# Substitutions in a minibinder against a lipoyl-binding domain

The surface our binder covered was a patch of strands and neighbouring loops, where leucine, valine and tyrosine side chains lay among acidic ones. It belonged to a lipoyl-binding domain-containing protein from Chloroflexota, possibly just one domain of that protein.

Here was the target: MALIEVKMPKYGMTMTHGIIAKWHVSEGDHIEKGQPLLTIETEKVSTDLEAPASGTVVELTFAQDDEAEVGAVIAYIEES

And here was the starting design, a three-helix minibinder of 69 residues: SEDEEEELYARLFRMPSMQEHMEEMMRHRGARLEALAAAGELSERERRQWPHYQRMARRYRRYLRRNRQ

Modelled complex:
């Protein structure tokens, strides 16, 4: 079973970070590929990031309202 | 089972990205949270974070003890 890193994506050329506006899941939850994980907020856009794989949420590394740099790992999923 | 959970967290803690996260958390954020908790000064946001921090710190310390050989 693989551990999958979920990283803060880059939505625009000048984006350096995003804000975790809301987590839609908790550690221990089962999730399906394509299910919304969190709402990311930037200066220009607010959008949901979807689960890249089905499995179990193992760890959320940033709390709601935290700032995360582009490329930082924000969650770990155990793919099932 | 507890054995399966322990194996999962051992795999997680061996990932370089997770090692960096845990060291940062315990060295900088965790020390601040522990000091504020002892003083009774945790903010509402910090109170929500505290149980998770304690759980992960305990797991990571256990992992380090098991892998110190």
């Amino acid at each position: 079973m693989a551990l999958i890193e979920v990283k803060m994506p880059k939505y625009g050329m000048t984006m350096t970070h995003g804000i975790i506006a809301k987590w839609h899941v908790s550690e221990g939850d089962h999730i399906e590929k394509g299910q919304p994980l969190l709402t990311i907020e930037t200066e220009k856009v607010s959008t949901d990031l979807e689960a890249p794989a089905s499995g179990t949420v193992v760890e959320l590394t940033f709390a709601q309202d935290d700032e995360a740099e582009v490329g930082a790992v924000i969650a770990y999923i155990e793919e099932s | 089972s507890e054995d399966e959970e322990e194996e999962l967290y051992a795999r997680l803690f061996r990932m370089p990205s997770m090692q960096e996260h845990m060291e940062e958390m315990m060295r900088h954020r965790g020390a601040r949270l522990e000091a504020l908790a002892a003083a009774g000064e945790l903010s509402e946001r910090e109170r929500r974070q505290w149980p998770h921090y304690q759980r992960m710190a305990r797991r990571y310390r256990r992992y380090l003890r098991r892998n110190r050989q």

Every structure and every effect on binding was computed, and none was measured. At each step, a script made one substitution in the best design so far, which I'll call the baseline.

## Step 1: H52→N

H52→N — predicted call: no real difference. In the binder's third helix, H52 had hydrogen-bonded to the target's E27 and E59 and rested against E27. Asparagine kept no lasting contact, so those bonds were apparently worth little on balance. The starting design remained the baseline.

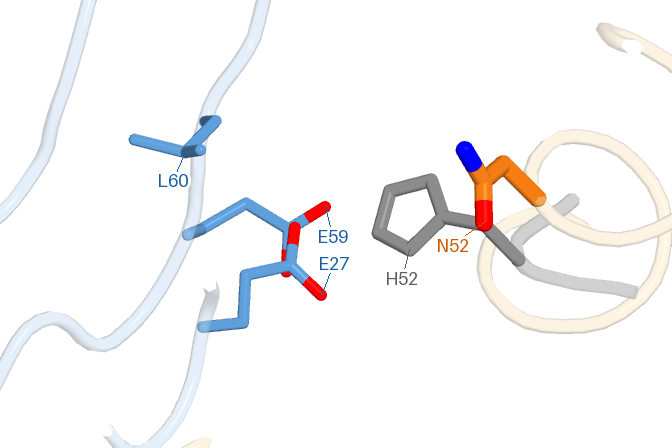
H52→N beside target E27, E59 and L60, with the old side chain in gray, the new one in orange and target residues in blue. In every panel, a dashed line is a polar contact in that particular model; some don't hold up in repeat predictions, and the text doesn't count them.

## Step 2: S17→E

So here was the deal with the S17→E variant: it was predicted to bind far worse. S17, in the binder's second helix, had hydrogen-bonded to target E5 and Y76 while touching V73. With glutamate, the binder could not be placed reliably. A longer, negative side chain next to the target's E5 plausibly brought both crowding and repulsion.

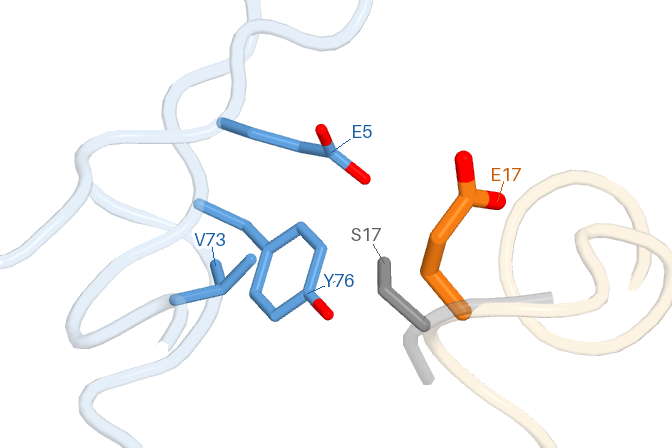
S17→E, with the variant laid onto the baseline's pose, near target E5, V73 and Y76.

## Step 3: L8→A

With L8→A, the binder was predicted to hold the target far less firmly. L8, in the first helix, had leaned on the target's L3 and E78. The alanine variant had no dependable binding position, so I could only infer that a methyl group was too small to cover what leucine had covered.

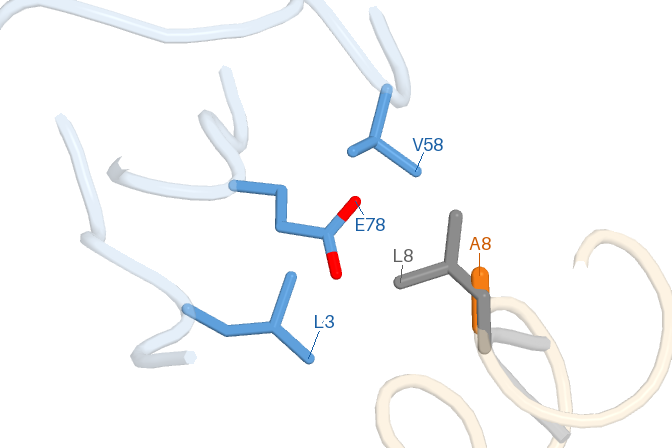
L8→A, superimposed on the baseline's pose, with target L3, V58 and E78.

## Step 4: R11→F

R11→F — computed call: worse. From the first helix, R11 had formed a salt bridge with target E78 and a hydrogen bond to the backbone of target M1. Phenylalanine lay against M1 and L3 instead.

Elsewhere, binder R48 gained a salt bridge to target D65 and binder Q49 a hydrogen bond to D66, while binder L8 lost touch with E78 and binder M18 with E59. The new contacts apparently did not make up for the old ones.

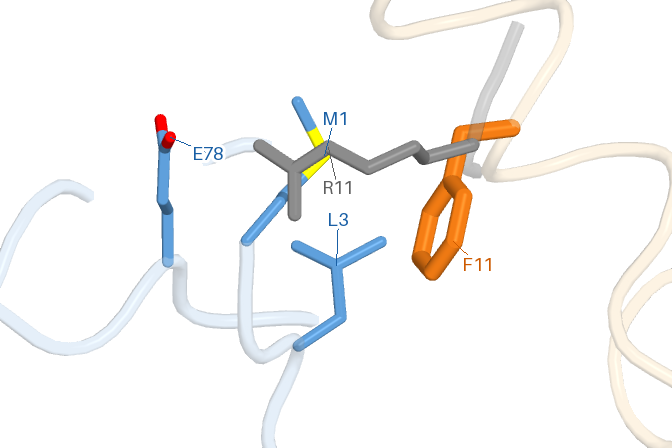
R11→F alongside target M1, L3 and E78.

## Step 5: S17→A

The story with the S17→A variant was that it bound far worse in the prediction, and no trustworthy arrangement of the complex emerged. Alanine added neither bulk nor charge, but it removed the hydroxyl that had bonded to target E5 and Y76. Taken with the glutamate result, that suggested this second-helix position needed serine's short-reach hydrogen bonding, and that small size alone was not enough.

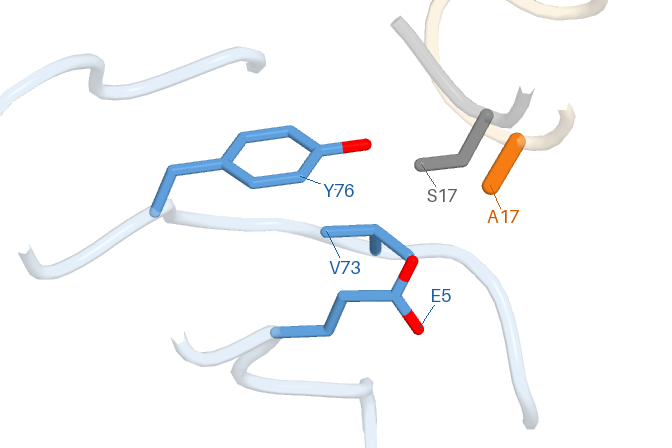
S17→A with target E5, V73 and Y76.

## Step 6: M18→L

With M18→L, the modelled binder held the target less firmly. M18, in the second helix, had lain against target E59 and Y76, with its backbone hydrogen-bonded to Y76. Leucine kept the Y76 contacts but lost E59, perhaps because a branched side chain lacked methionine's flexible reach.

Binder L8 also lost target E78. New polar contacts from binder Y9, R48 and Q49, to the target's V58 backbone, D65 and D66 respectively, did not compensate.

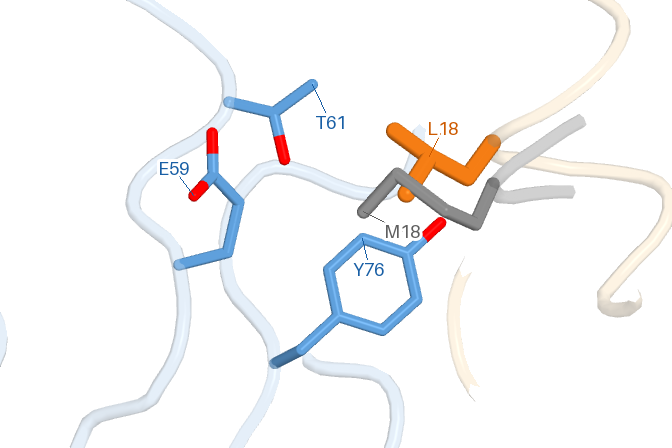
M18→L among target E59, T61 and Y76.

## Step 7: R45→L

R45→L — predicted call: about the same. R45, in the third helix, had only grazed the target's A63, Q64, D65 and D66, and leucine made no persistent contact. Although the arginine sat near acidic residues, it seemed too loosely engaged to be missed. The baseline did not change.

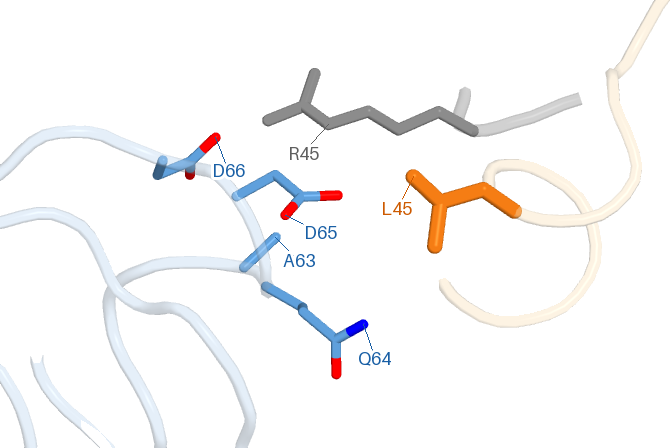
R45→L near target A63, Q64, D65 and D66.

## Step 8: M15→R

Here was the deal with the M15→R variant: its predicted binding was far worse. M15 sat in the loop between the binder's first two helices, nestled against target L3, E5 and Y76. Arginine left the binder's placement uncertain. Its charge might have suited E5, but the leucine and tyrosine there probably called for a nonpolar partner.

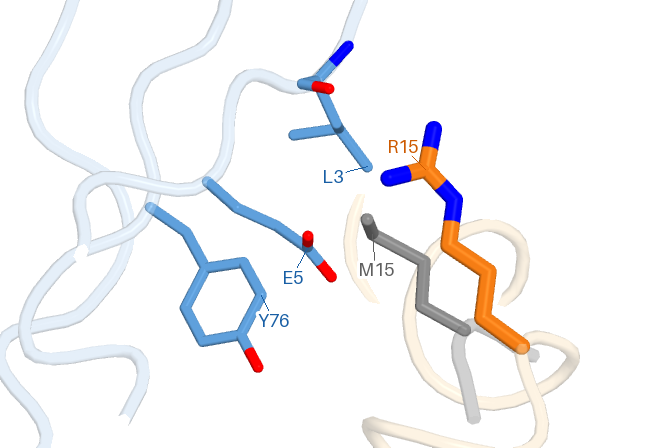
M15→R, overlaid on the baseline's pose, with target L3, E5 and Y76.

## Step 9: H52→V

With H52→V, the binder was predicted to hold the target more firmly. This third-helix position gave up its hydrogen bonds to target E27 and E59, and valine just brushed L60, T61 and A63. Meanwhile, binder Y9 gained a hydrogen bond to the target's V58 backbone, binder R11 settled against L3, and binder R48 formed a salt bridge with D65. Binder M18 lost its contact with E59.

Asparagine had shed the same hydrogen bonds without benefit, so removing histidine was not the whole explanation. A compact nonpolar side chain may have let the binder seat itself differently. H52→V was carried forward as the new baseline.

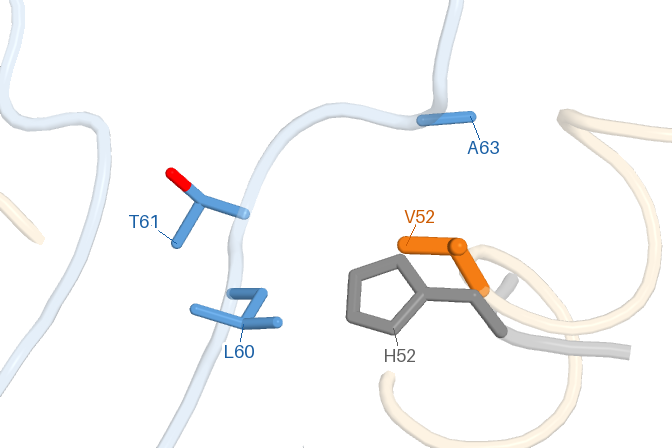
H52→V, with the old binder laid onto the new pose, beside target L60, T61 and A63.

## Step 10: R55→M

R55→M — computed call: far worse. In the new baseline, R55 reached from the third helix to form salt bridges with target E27 and E59. Methionine, long but uncharged, found no steady partner, which suggested that these acids needed a positive charge opposite them.

The changes spread, too. Binder Y9, R11 and R29 lost their respective contacts with the target's V58 backbone, L3 and D66, although binder M18 regained E59.

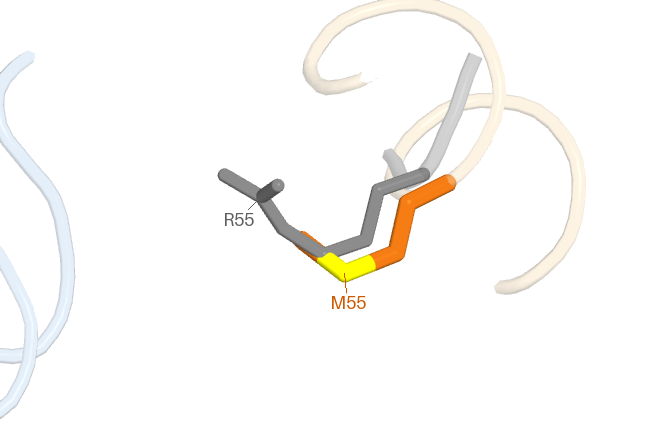
R55→M, with the old binder laid onto the new pose and no target residue close enough to draw.

## Step 11: R29→A

As for the R29→A variant, it was expected to bind worse. R29, in the second helix, had made a salt bridge with target D66, and alanine had neither the reach nor the charge to keep it. No other contact changed, making that lost pairing the likeliest cause.

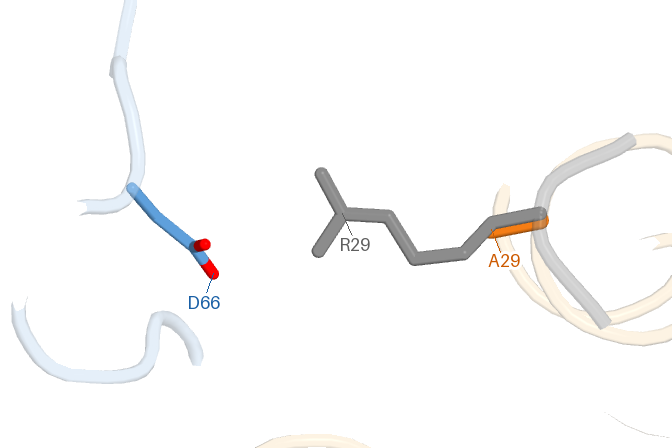
R29→A and target D66.

## Step 12: R11→V

With R11→V, the binder's computed hold on the target was less firm. The first-helix arginine had bonded to the target's M1 backbone, rested on L3 and paired with E78. Valine merely skimmed M1 and L3. Both a large and a small nonpolar replacement had now fallen short, pointing to the value of arginine's polar tip.

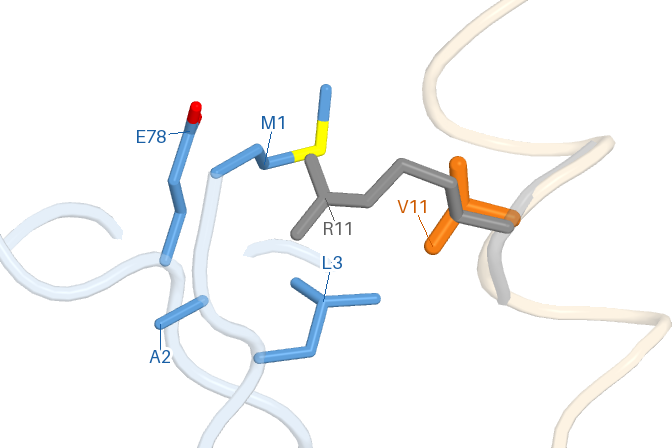
R11→V next to target M1, A2, L3 and E78.

## Step 13: M56→Q

M56→Q — predicted call: far better. M56, in the third helix, had simply rested against target E59. Glutamine hydrogen-bonded to E59 and to the backbone of target T61. It offered similar length with an amide at the end, and that amide probably satisfied polar groups that methionine could only cover. M56→Q joined H52→V in the baseline.

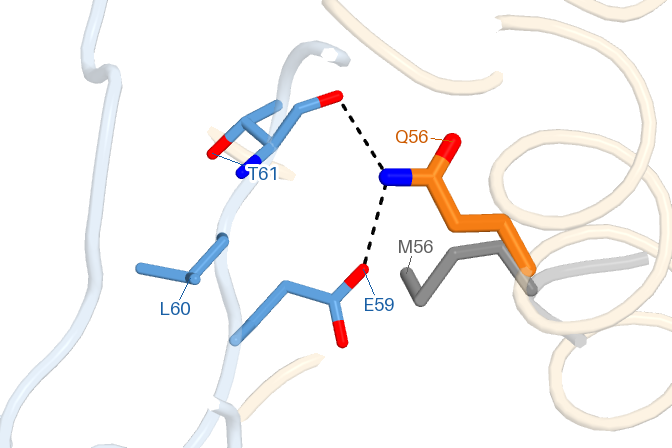
M56→Q with target E59, L60 and T61.

## Step 14: A31→P

So here was the deal with the A31→P variant: it was predicted to bind better. Neither residue at this second-helix position made lasting contact with the target, and the only change elsewhere was that binder Y9 lost its hydrogen bond to the target's V58 backbone.

The contacts did not explain the gain. Proline's restricted backbone might have altered the shape of the helix, but that was only a guess. A31→P was added to the baseline.

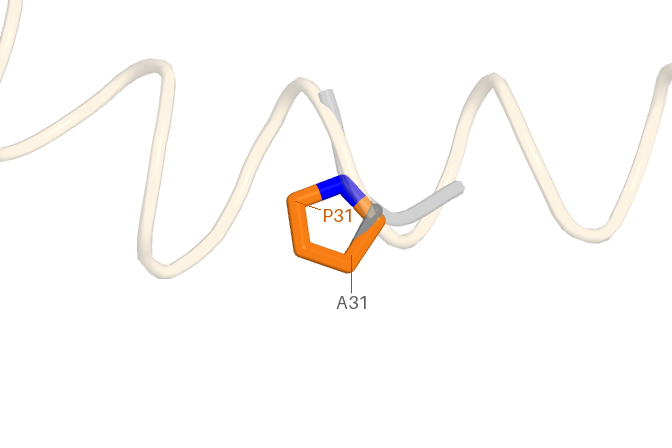
A31→P, with no target residue near enough to be drawn.

## Step 15: L12→K

With L12→K, the binder held the target far less firmly in the prediction. L12, in the first helix, had sat against target E59 and Y76. Lysine kept both, touched L3 and even added a salt bridge to E59. Binder L8 also picked up target L3 and E78, and binder Y9 picked up V58.

But Y9 lost its hydrogen bond to target E27, binder R11 its salt bridge to E78, and binder M15 its contact with Y76. My reading was that fitting a charge into this nonpolar cluster disturbed its neighbours, at a cost the new salt bridge could not repay.

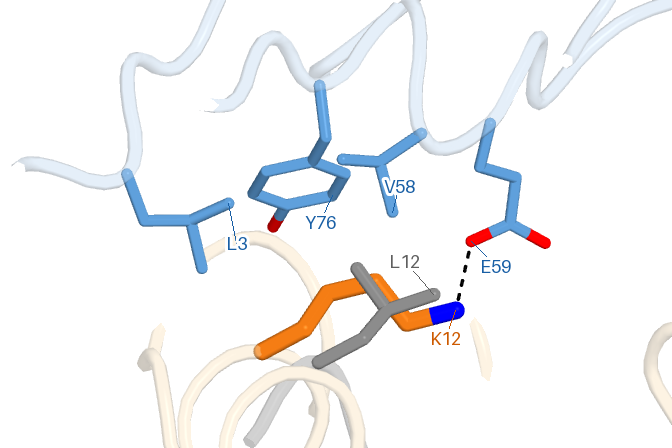
L12→K among target L3, V58, E59 and Y76.

## Step 16: R45→I

R45→I — modelled call: essentially no difference. By now, R45 in the third helix lay against target D65 and hydrogen-bonded to its backbone. Isoleucine dropped that bond and rested on D65 and D66. As with leucine earlier, the position seemed able to do without its charge. The baseline kept arginine.

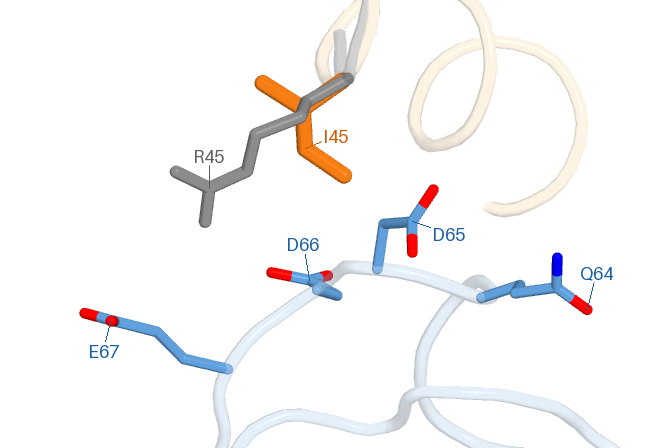
R45→I beside target Q64, D65, D66 and E67.

## Step 17: R29→M

The story with the R29→M variant was weaker predicted binding. The second helix lost its salt bridge to target D66, and methionine made no stable contact in its place. Binder L8, Y9 and Q56 gained packing against target L3, V58 and E59 respectively, while binder H21 lost F62. With both short and long neutral side chains faring worse, charge looked like the important property. R29 stayed.

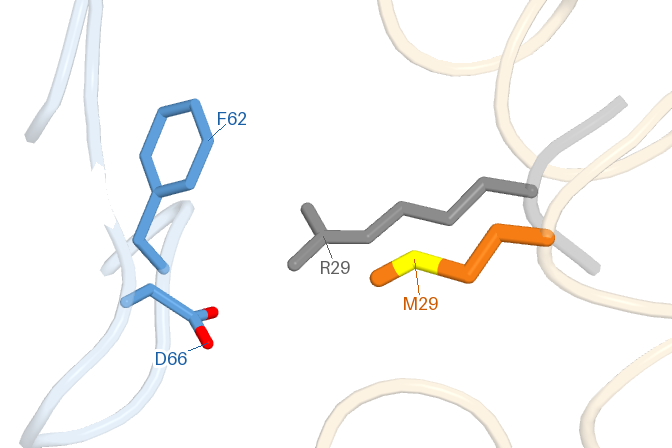
R29→M near target F62 and D66.

## H52→V, M56→Q and A31→P together

The best design overall carried these three substitutions. It was predicted to bind far better than the starting design, and its interface was modelled with confidence.

Its sequence was: SEDEEEELYARLFRMPSMQEHMEEMMRHRGPRLEALAAAGELSERERRQWPVYQRQARRYRRYLRRNRQ

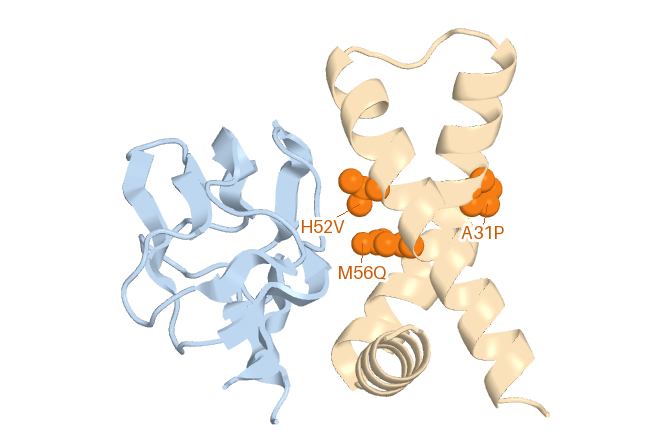
The whole final complex, with the target in pale blue, the binder in pale orange and the side chains from A31→P, H52→V and M56→Q as orange spheres.

## What this target wanted from a binder

First, the predictions favored nonpolar cover around the target's L3, V58 and Y76, supplied by binder L8, L12, M15 and M18. Beside that cluster, they favored serine at binder position 17, with its hydroxyl bonded to target E5 and Y76.

Second, they favored positive charge opposite particular target acids: binder R11 with E78, R29 with D66, and above all R55 with E27 and E59. Binder R48 and R59 also formed salt bridges in the final design, though neither was substituted, while position 45 tolerated nonpolar replacements.

Third, along the target stretch from E59 to A63, they favored a compact valine at binder position 52 and a hydrogen-bonding glutamine at 56. Proline at binder position 31 helped without a steady target contact, for reasons that stayed unclear.

What the predictions argued against in the binder was shrinking L8, swapping M18 for leucine, replacing S17, neutralizing R11, R29 or R55, and putting a positive charge at position 12 or 15, even with a target acid within reach.